Side-chain swaps in a nanobody against cytochrome b-c1 complex subunit 7

The target was cytochrome b-c1 complex subunit 7 from Dikarya: MSAPHFASFIIKRPWLYRVFEPISKWYTNAAGYRKLGLKADDLIPEESDIVLQALKRLPPKEAYDRIFRIRRAVQCSVSHQLLPREEQTKPEEDVEYLGPIIREIEAEAKERADLESLSIKKRH

The starting nanobody, numbered sequentially and not by an antibody scheme, was: QVQLQESGGGLVQAGGSLRLSCAGSGRTSGLLTMAWFRQAPGKEREFVSSIHLLTGDAVYRDSVKGRFTIARDNAANAVYLQMNSLKPEDTAVYYCAAWSLLDRRLYWGQGTQVTVSS

Every structure and binding outcome here was predicted, and nothing was measured.

1. The swap Trp99→Phe, in the binder's CDR3, raised computed binding. Tryptophan had rested on target Leu43 and donated a hydrogen bond to its backbone. Phenylalanine gave up that bond but lay against both Leu43 and Pro45 of the target. The nanobody shifted, and its Leu101 lost contact with target Ile70. The smaller ring probably fitted this nonpolar stretch of loop well enough to outweigh the losses. This variant became the working design.

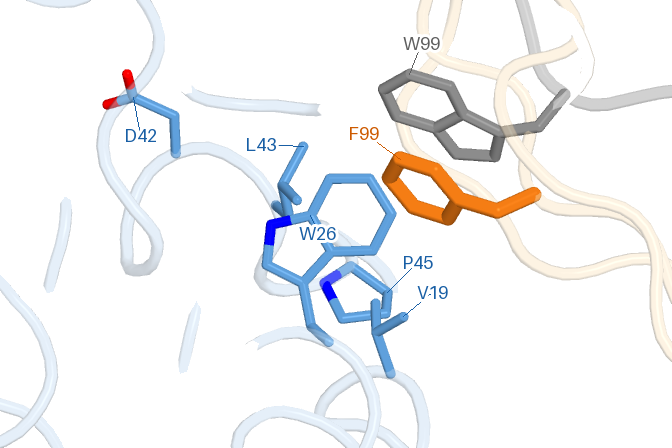
Trp99→Phe, with the old side chain in gray, the new one in orange, and target residues including Trp26, Leu43 and Pro45 in blue. Dashes in these pictures mark polar contacts in a single prediction; only those that persist from model to model count as bonds in the text.

2. Leu31→Asn, in CDR1, left predicted affinity about the same. Leucine had only grazed target Ser77, and asparagine did likewise, although the binding pose moved. A position with so little contact apparently made little distinction between a hydrocarbon and an amide. The swap was not kept.

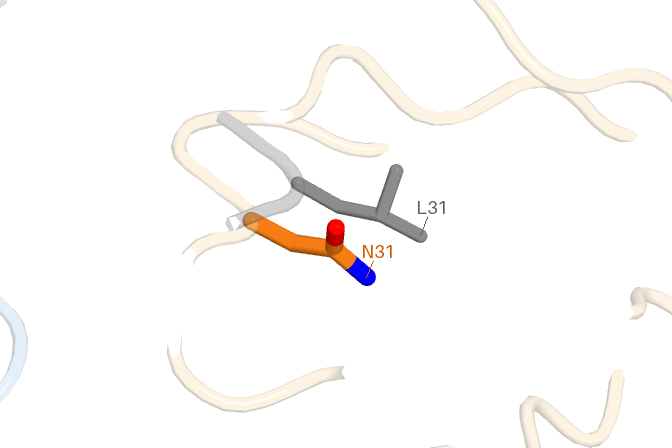
Leu31→Asn on the binder, with no target residue near enough to be drawn.

3. Ser29→Gly in CDR1 and Leu102→Ile in CDR3 together made no appreciable difference to computed binding. Serine had been at the fringe of target Ser77 and Val78, whereas glycine formed a hydrogen bond from its backbone to Ser77. Isoleucine settled against target Val74, which leucine had scarcely reached, and binder Leu106 gained a contact with target Ile23. These additions did not explain the flat result, and the working design stayed as it was.

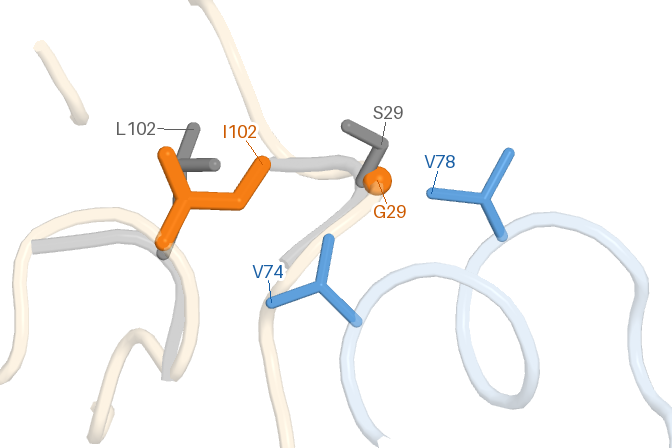
Ser29→Gly and Leu102→Ile, shown with target Val74 and Val78.

4. With Ser29→Ala and the CDR3 swap Leu106→His, expected affinity was essentially unchanged. Alanine, like glycine, bonded through its backbone to target Ser77. In a shifted pose, histidine preserved the main-chain hydrogen bond from position 106 to target Glu47 and added contact with target Pro45. A bond made by the main chain can survive a change of side chain, which may be why histidine was tolerated. Neither swap was carried forward.

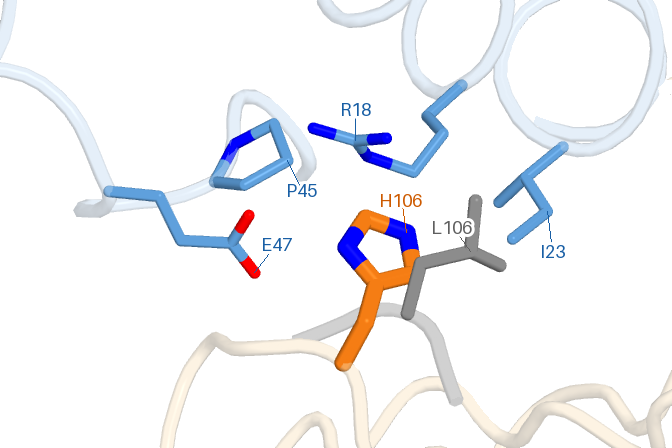
Leu106→His among target Arg18, Ile23, Pro45 and Glu47.

5. Ser29→Ile combined with Arg105→Thr, in CDR3, was expected to reduce affinity. Arginine had both leaned on target Glu47 and formed a salt bridge with it. Threonine, short and uncharged, kept the contact but could not supply the charge pairing. Isoleucine at binder position 29 merely brushed target Val78. The lost salt bridge was a plausible cause, although the two swaps were not tested separately, and both were discarded.

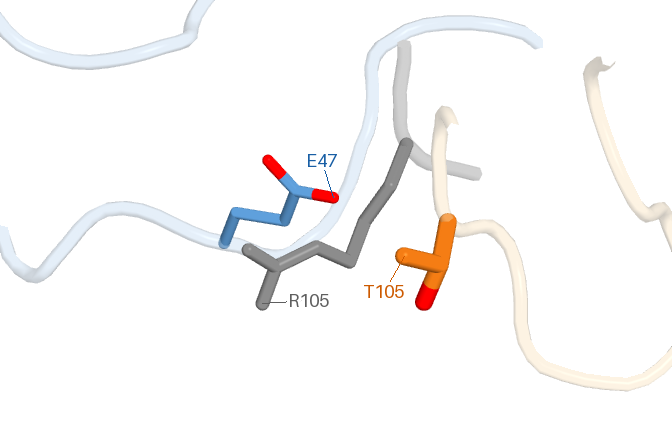
Arg105→Thr beside target Glu47.

6. When Thr33→Ile in CDR1 was paired with Arg104→Met in CDR3, computed binding went down sharply. The variant could not be placed reliably on the target, so only the old contacts offered clues. Binder Thr33 had made only glancing contact with target Trp26. Binder Arg104 had lain against target Ile70 and held target Glu46 by packing, a salt bridge and a hydrogen bond between backbones. Methionine removed the charge, which may have cost more than was gained by easing repulsion from nearby target Arg66. The working design was retained.

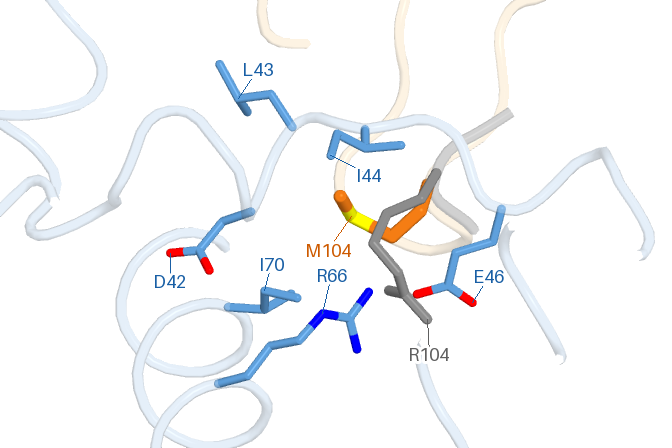
Arg104→Met, with target residues including Glu46, Arg66 and Ile70.

7. Thr33→Ile together with Phe99→Asn lowered predicted affinity. Isoleucine nestled against target Trp26 and Tyr27, making fuller contact than threonine had. Asparagine also met Tyr27, but the contacts of the phenyl ring with target Leu43 and Pro45 were gone. A small polar amide was probably a poor cover for those nonpolar side chains, and any benefit from isoleucine did not make up the difference. This pair was set aside.

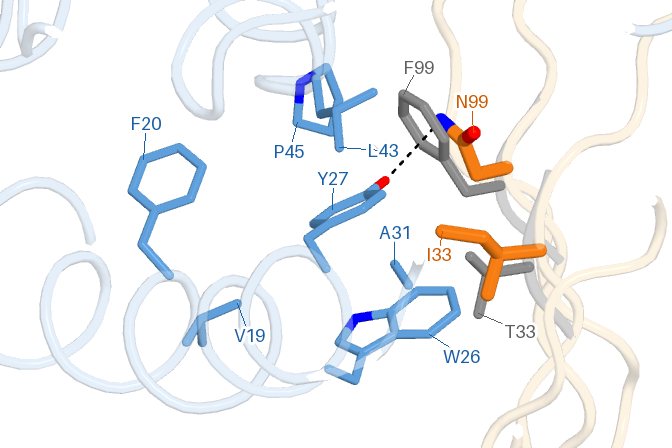
Phe99→Asn and Thr33→Ile, with target residues including Trp26, Tyr27, Leu43 and Pro45.

8. The swaps Phe99→Gly and Arg104→Lys were expected to reduce affinity greatly. No dependable model of the complex emerged. Glycine left no side chain to cover target Leu43 and Pro45, and it may also have made CDR3 more flexible. Lysine retained the positive charge that had paired with target Glu46, so the missing ring seemed the likelier cause, though the pair could not establish that. Neither swap was adopted.

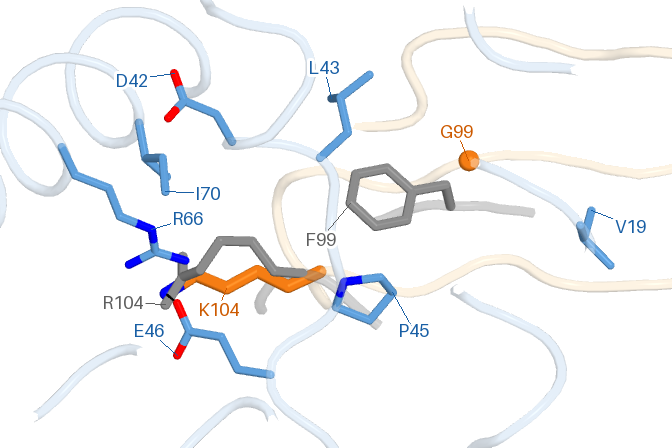
Arg104→Lys and Phe99→Gly, with target residues including Leu43, Pro45, Glu46 and Ile70.

9. After the single swap Leu54→Phe, in CDR2, computed binding went down. Leucine had fitted among target Leu36, His80 and Leu82. Phenylalanine kept Leu36 and reached target Ser77 but lost His80 and Leu82, and a new contact between binder Leu102 and target Val74 did not compensate. Since both side chains are hydrophobic, shape was the probable difference, with this site suiting a branched aliphatic group better than a larger, flat ring. Leucine stayed.

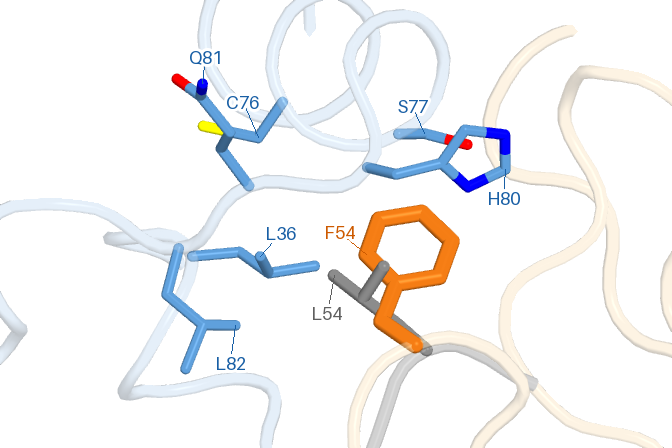
Leu54→Phe, with target residues including Leu36, Ser77, His80 and Leu82.

10. Leu32→Pro in CDR1, accompanied by Arg104→Lys, weakened modelled binding. Lysine reproduced the contacts of arginine, including the salt bridge to target Glu46 and the packing against target Ile70. Proline, however, lost leucine's contact with target Leu43 and only skimmed target Leu36 and Ser77. Elsewhere, binder Leu106 picked up target Ile23. The contacts pointed toward proline, which also constrains the backbone, but a cost from lysine could not be excluded. The variant was dropped.

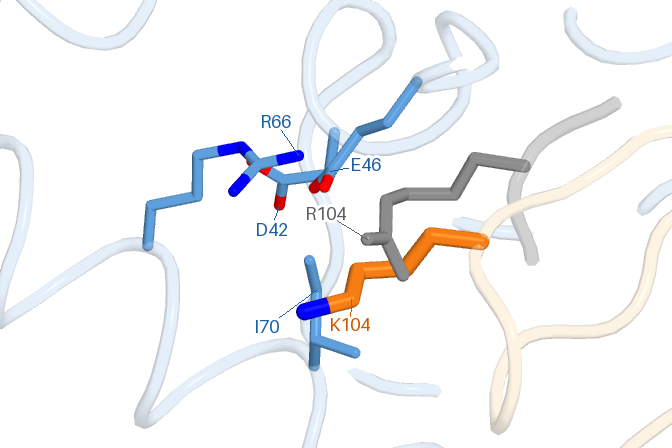
Arg104→Lys among target Asp42, Glu46, Arg66 and Ile70.

11. Ser29→Asp with Leu102→Trp was expected to enhance affinity. Aspartate made a backbone hydrogen bond to target Ser77, and tryptophan lay against target Val74, where leucine had made only faint contact. As the pose adjusted, binder His52 gained a hydrogen bond to the backbone of target Gly32, while binder Leu101 left target Leu38. Variant 3 had made similar contacts with Ser77 and Val74 without benefit, so these alone did not explain the gain. The broad indole surface or the altered pose may have mattered, but neither swap could be credited alone. Both entered the working design.

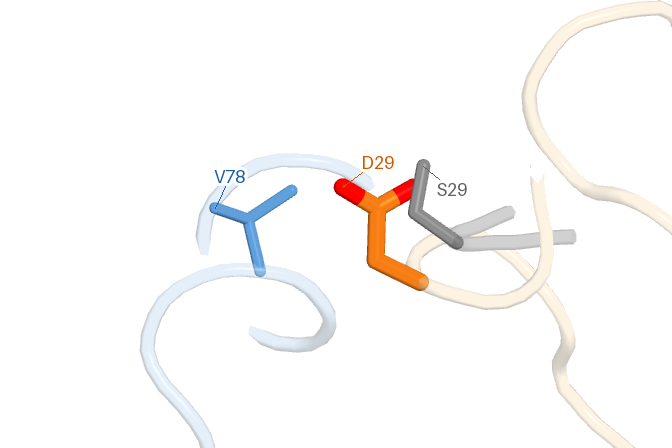
Ser29→Asp near target Val78.

12. Val59→Glu, in CDR2, held computed binding roughly level with that of the new working design. Valine had touched target Ala30, and the longer glutamate reached target Asn29 as well. Binder Asp29 gained contact with target Val78, while binder His52 lost its bond to target Gly32. Position 59 seemed able to accommodate a charge without profiting from it, and valine was kept.

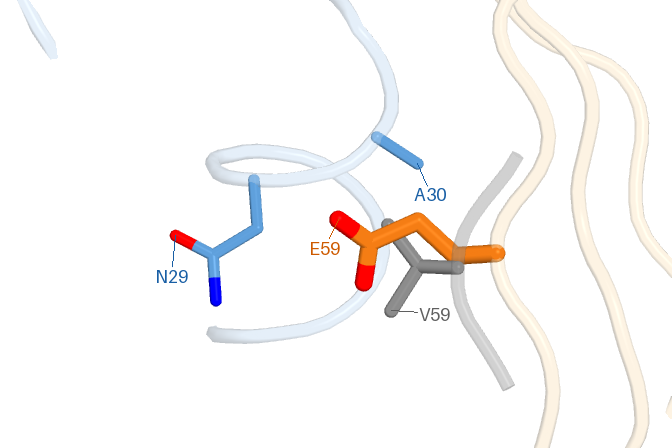
Val59→Glu beside target Asn29 and Ala30.

13. With Asp29→Glu and Phe99→Ser, predicted affinity fell steeply, and the bound arrangement was too uncertain to interpret. The first swap only lengthened an acidic residue that had bonded to target Ser77 through its backbone. The second replaced the ring covering target Leu43 and Pro45 with a small polar group. In light of variants 7 and 8, serine was the stronger suspect. Both swaps were rejected.

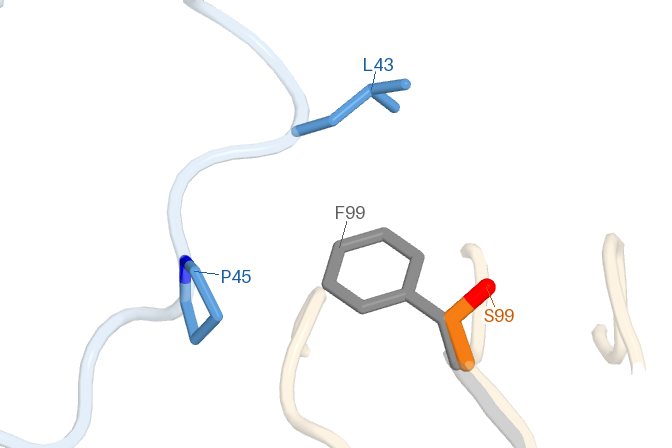
Phe99→Ser, with the variant overlaid on the working design's pose beside target Leu43 and Pro45.

14. Ser50→Met, in CDR2, had little net effect on expected affinity. Serine had lain just within reach of target Trp26, whereas methionine extended to target Ala30. Meanwhile binder His52 lost its hydrogen bond to target Gly32, and binder Leu54 lost contact with target Ser77. The gain and the losses may have cancelled, and the swap was not taken up.

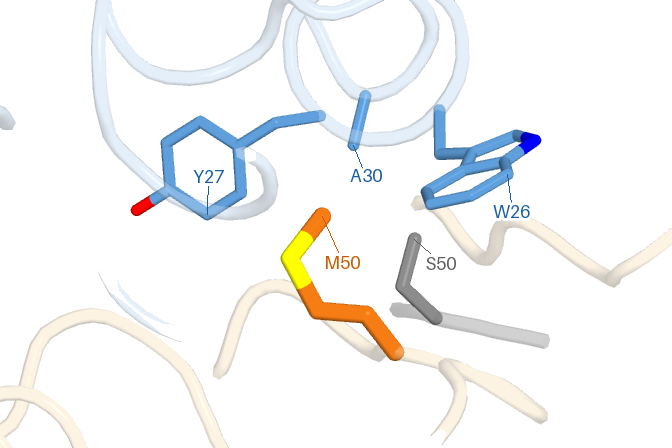
Ser50→Met, shown with target Trp26, Tyr27 and Ala30.

15. Leu54→Thr plus Phe99→Ile sent computed binding far down. The prediction gave no trustworthy placement from which to read new contacts. Threonine offered less nonpolar surface than the leucine that had spanned target Leu36, Ser77 and Leu82. Isoleucine remained hydrophobic but lacked the flat ring that had met target Leu43 and Pro45. Two patches may thus have been weakened at once, in unknown proportions. The working design was left intact.

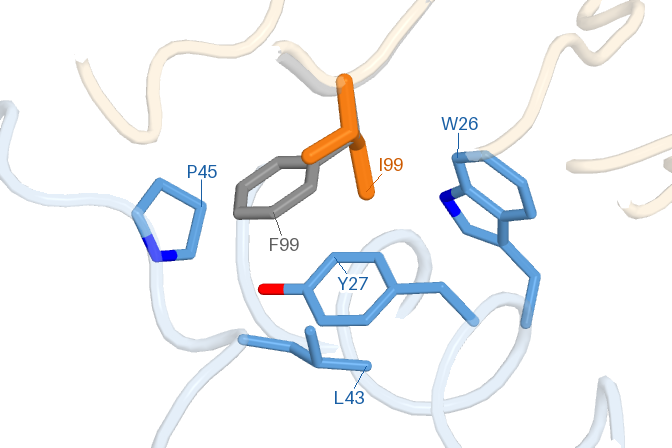
Phe99→Ile, with the variant overlaid on the working design's pose among target Trp26, Tyr27, Leu43 and Pro45.

16. His52→Phe and Ala58→Thr, both in CDR2, made computed binding go up. Histidine had touched target Gly32 and bonded to its backbone. Phenylalanine surrendered the bond but kept the contact and added target Tyr27 and Tyr33, aromatic neighbours well suited to a phenyl ring. Nearby, binder Thr55 met target Leu82, and binder Asp57 formed a salt bridge with target Lys35. Position 58 had no consistent contact before or after, so phenylalanine was the likelier contributor, although threonine might have acted indirectly on the loop. Both swaps were kept.

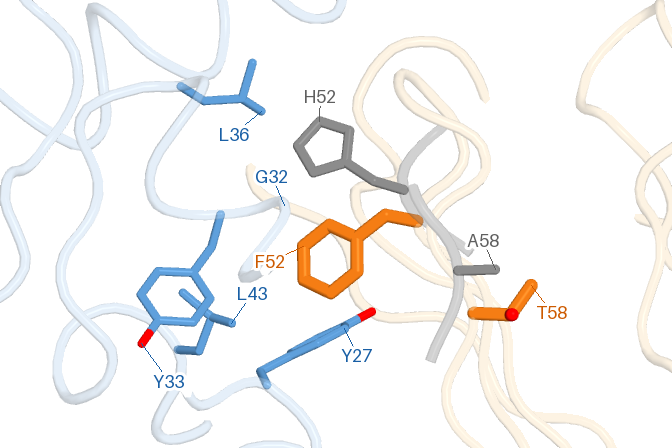
His52→Phe and Ala58→Thr, with target residues including Tyr27, Gly32 and Tyr33.

Variant 16 was the best design overall, carrying Ser29→Asp, His52→Phe, Ala58→Thr, Trp99→Phe and Leu102→Trp. Its predicted binding was far better than that of the starting nanobody, and its interface was modelled with moderate confidence.

Its sequence was: QVQLQESGGGLVQAGGSLRLSCAGSGRTDGLLTMAWFRQAPGKEREFVSSIFLLTGDTVYRDSVKGRFTIARDNAANAVYLQMNSLKPEDTAVYYCAAFSLWDRRLYWGQGTQVTVSS

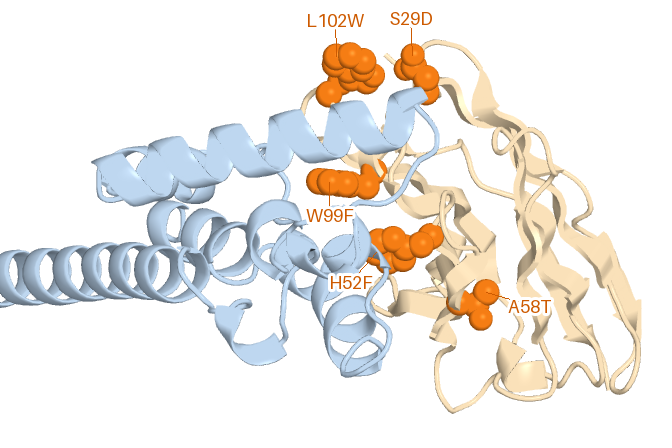
The final complex, with the target in pale blue, the binder in pale orange, and side chains that differ from the start as orange spheres.

Against this target, the predictions favored nonpolar side chains matched in shape to their sites. The clearest cases, each supported by a single swap, were binder Phe99 over target Leu43 and Pro45, and binder Leu54 among target Leu36, His80 and Leu82. Paired swaps gave less direct support to binder Phe52 between target Tyr27 and Tyr33, and to binder Trp102 on target Val74 together with binder Asp29 at target Ser77. The favored designs also kept Leu32 against target Leu43, and the positively charged Arg104 and Arg105 facing target Glu46 and Glu47. Around these, the binder's framework aromatics Phe37, Phe47 and Trp108 covered a helical surface formed by target Trp15, Val19 and Trp26, though they were never varied.

The predictions disfavored every variant without an aromatic ring at binder position 99, although each carried a second swap. They also argued against phenylalanine at 54 and, less certainly, against threonine at 54, proline at 32, isoleucine at 33 and replacement of either arginine at 104 or 105. The swaps tried at binder positions 31, 50, 59 and 106 were tolerated without benefit. An added contact was often not enough to raise computed binding, whereas each gain came in a variant that set a new aromatic ring against nonpolar target surface, sometimes at the price of a hydrogen bond.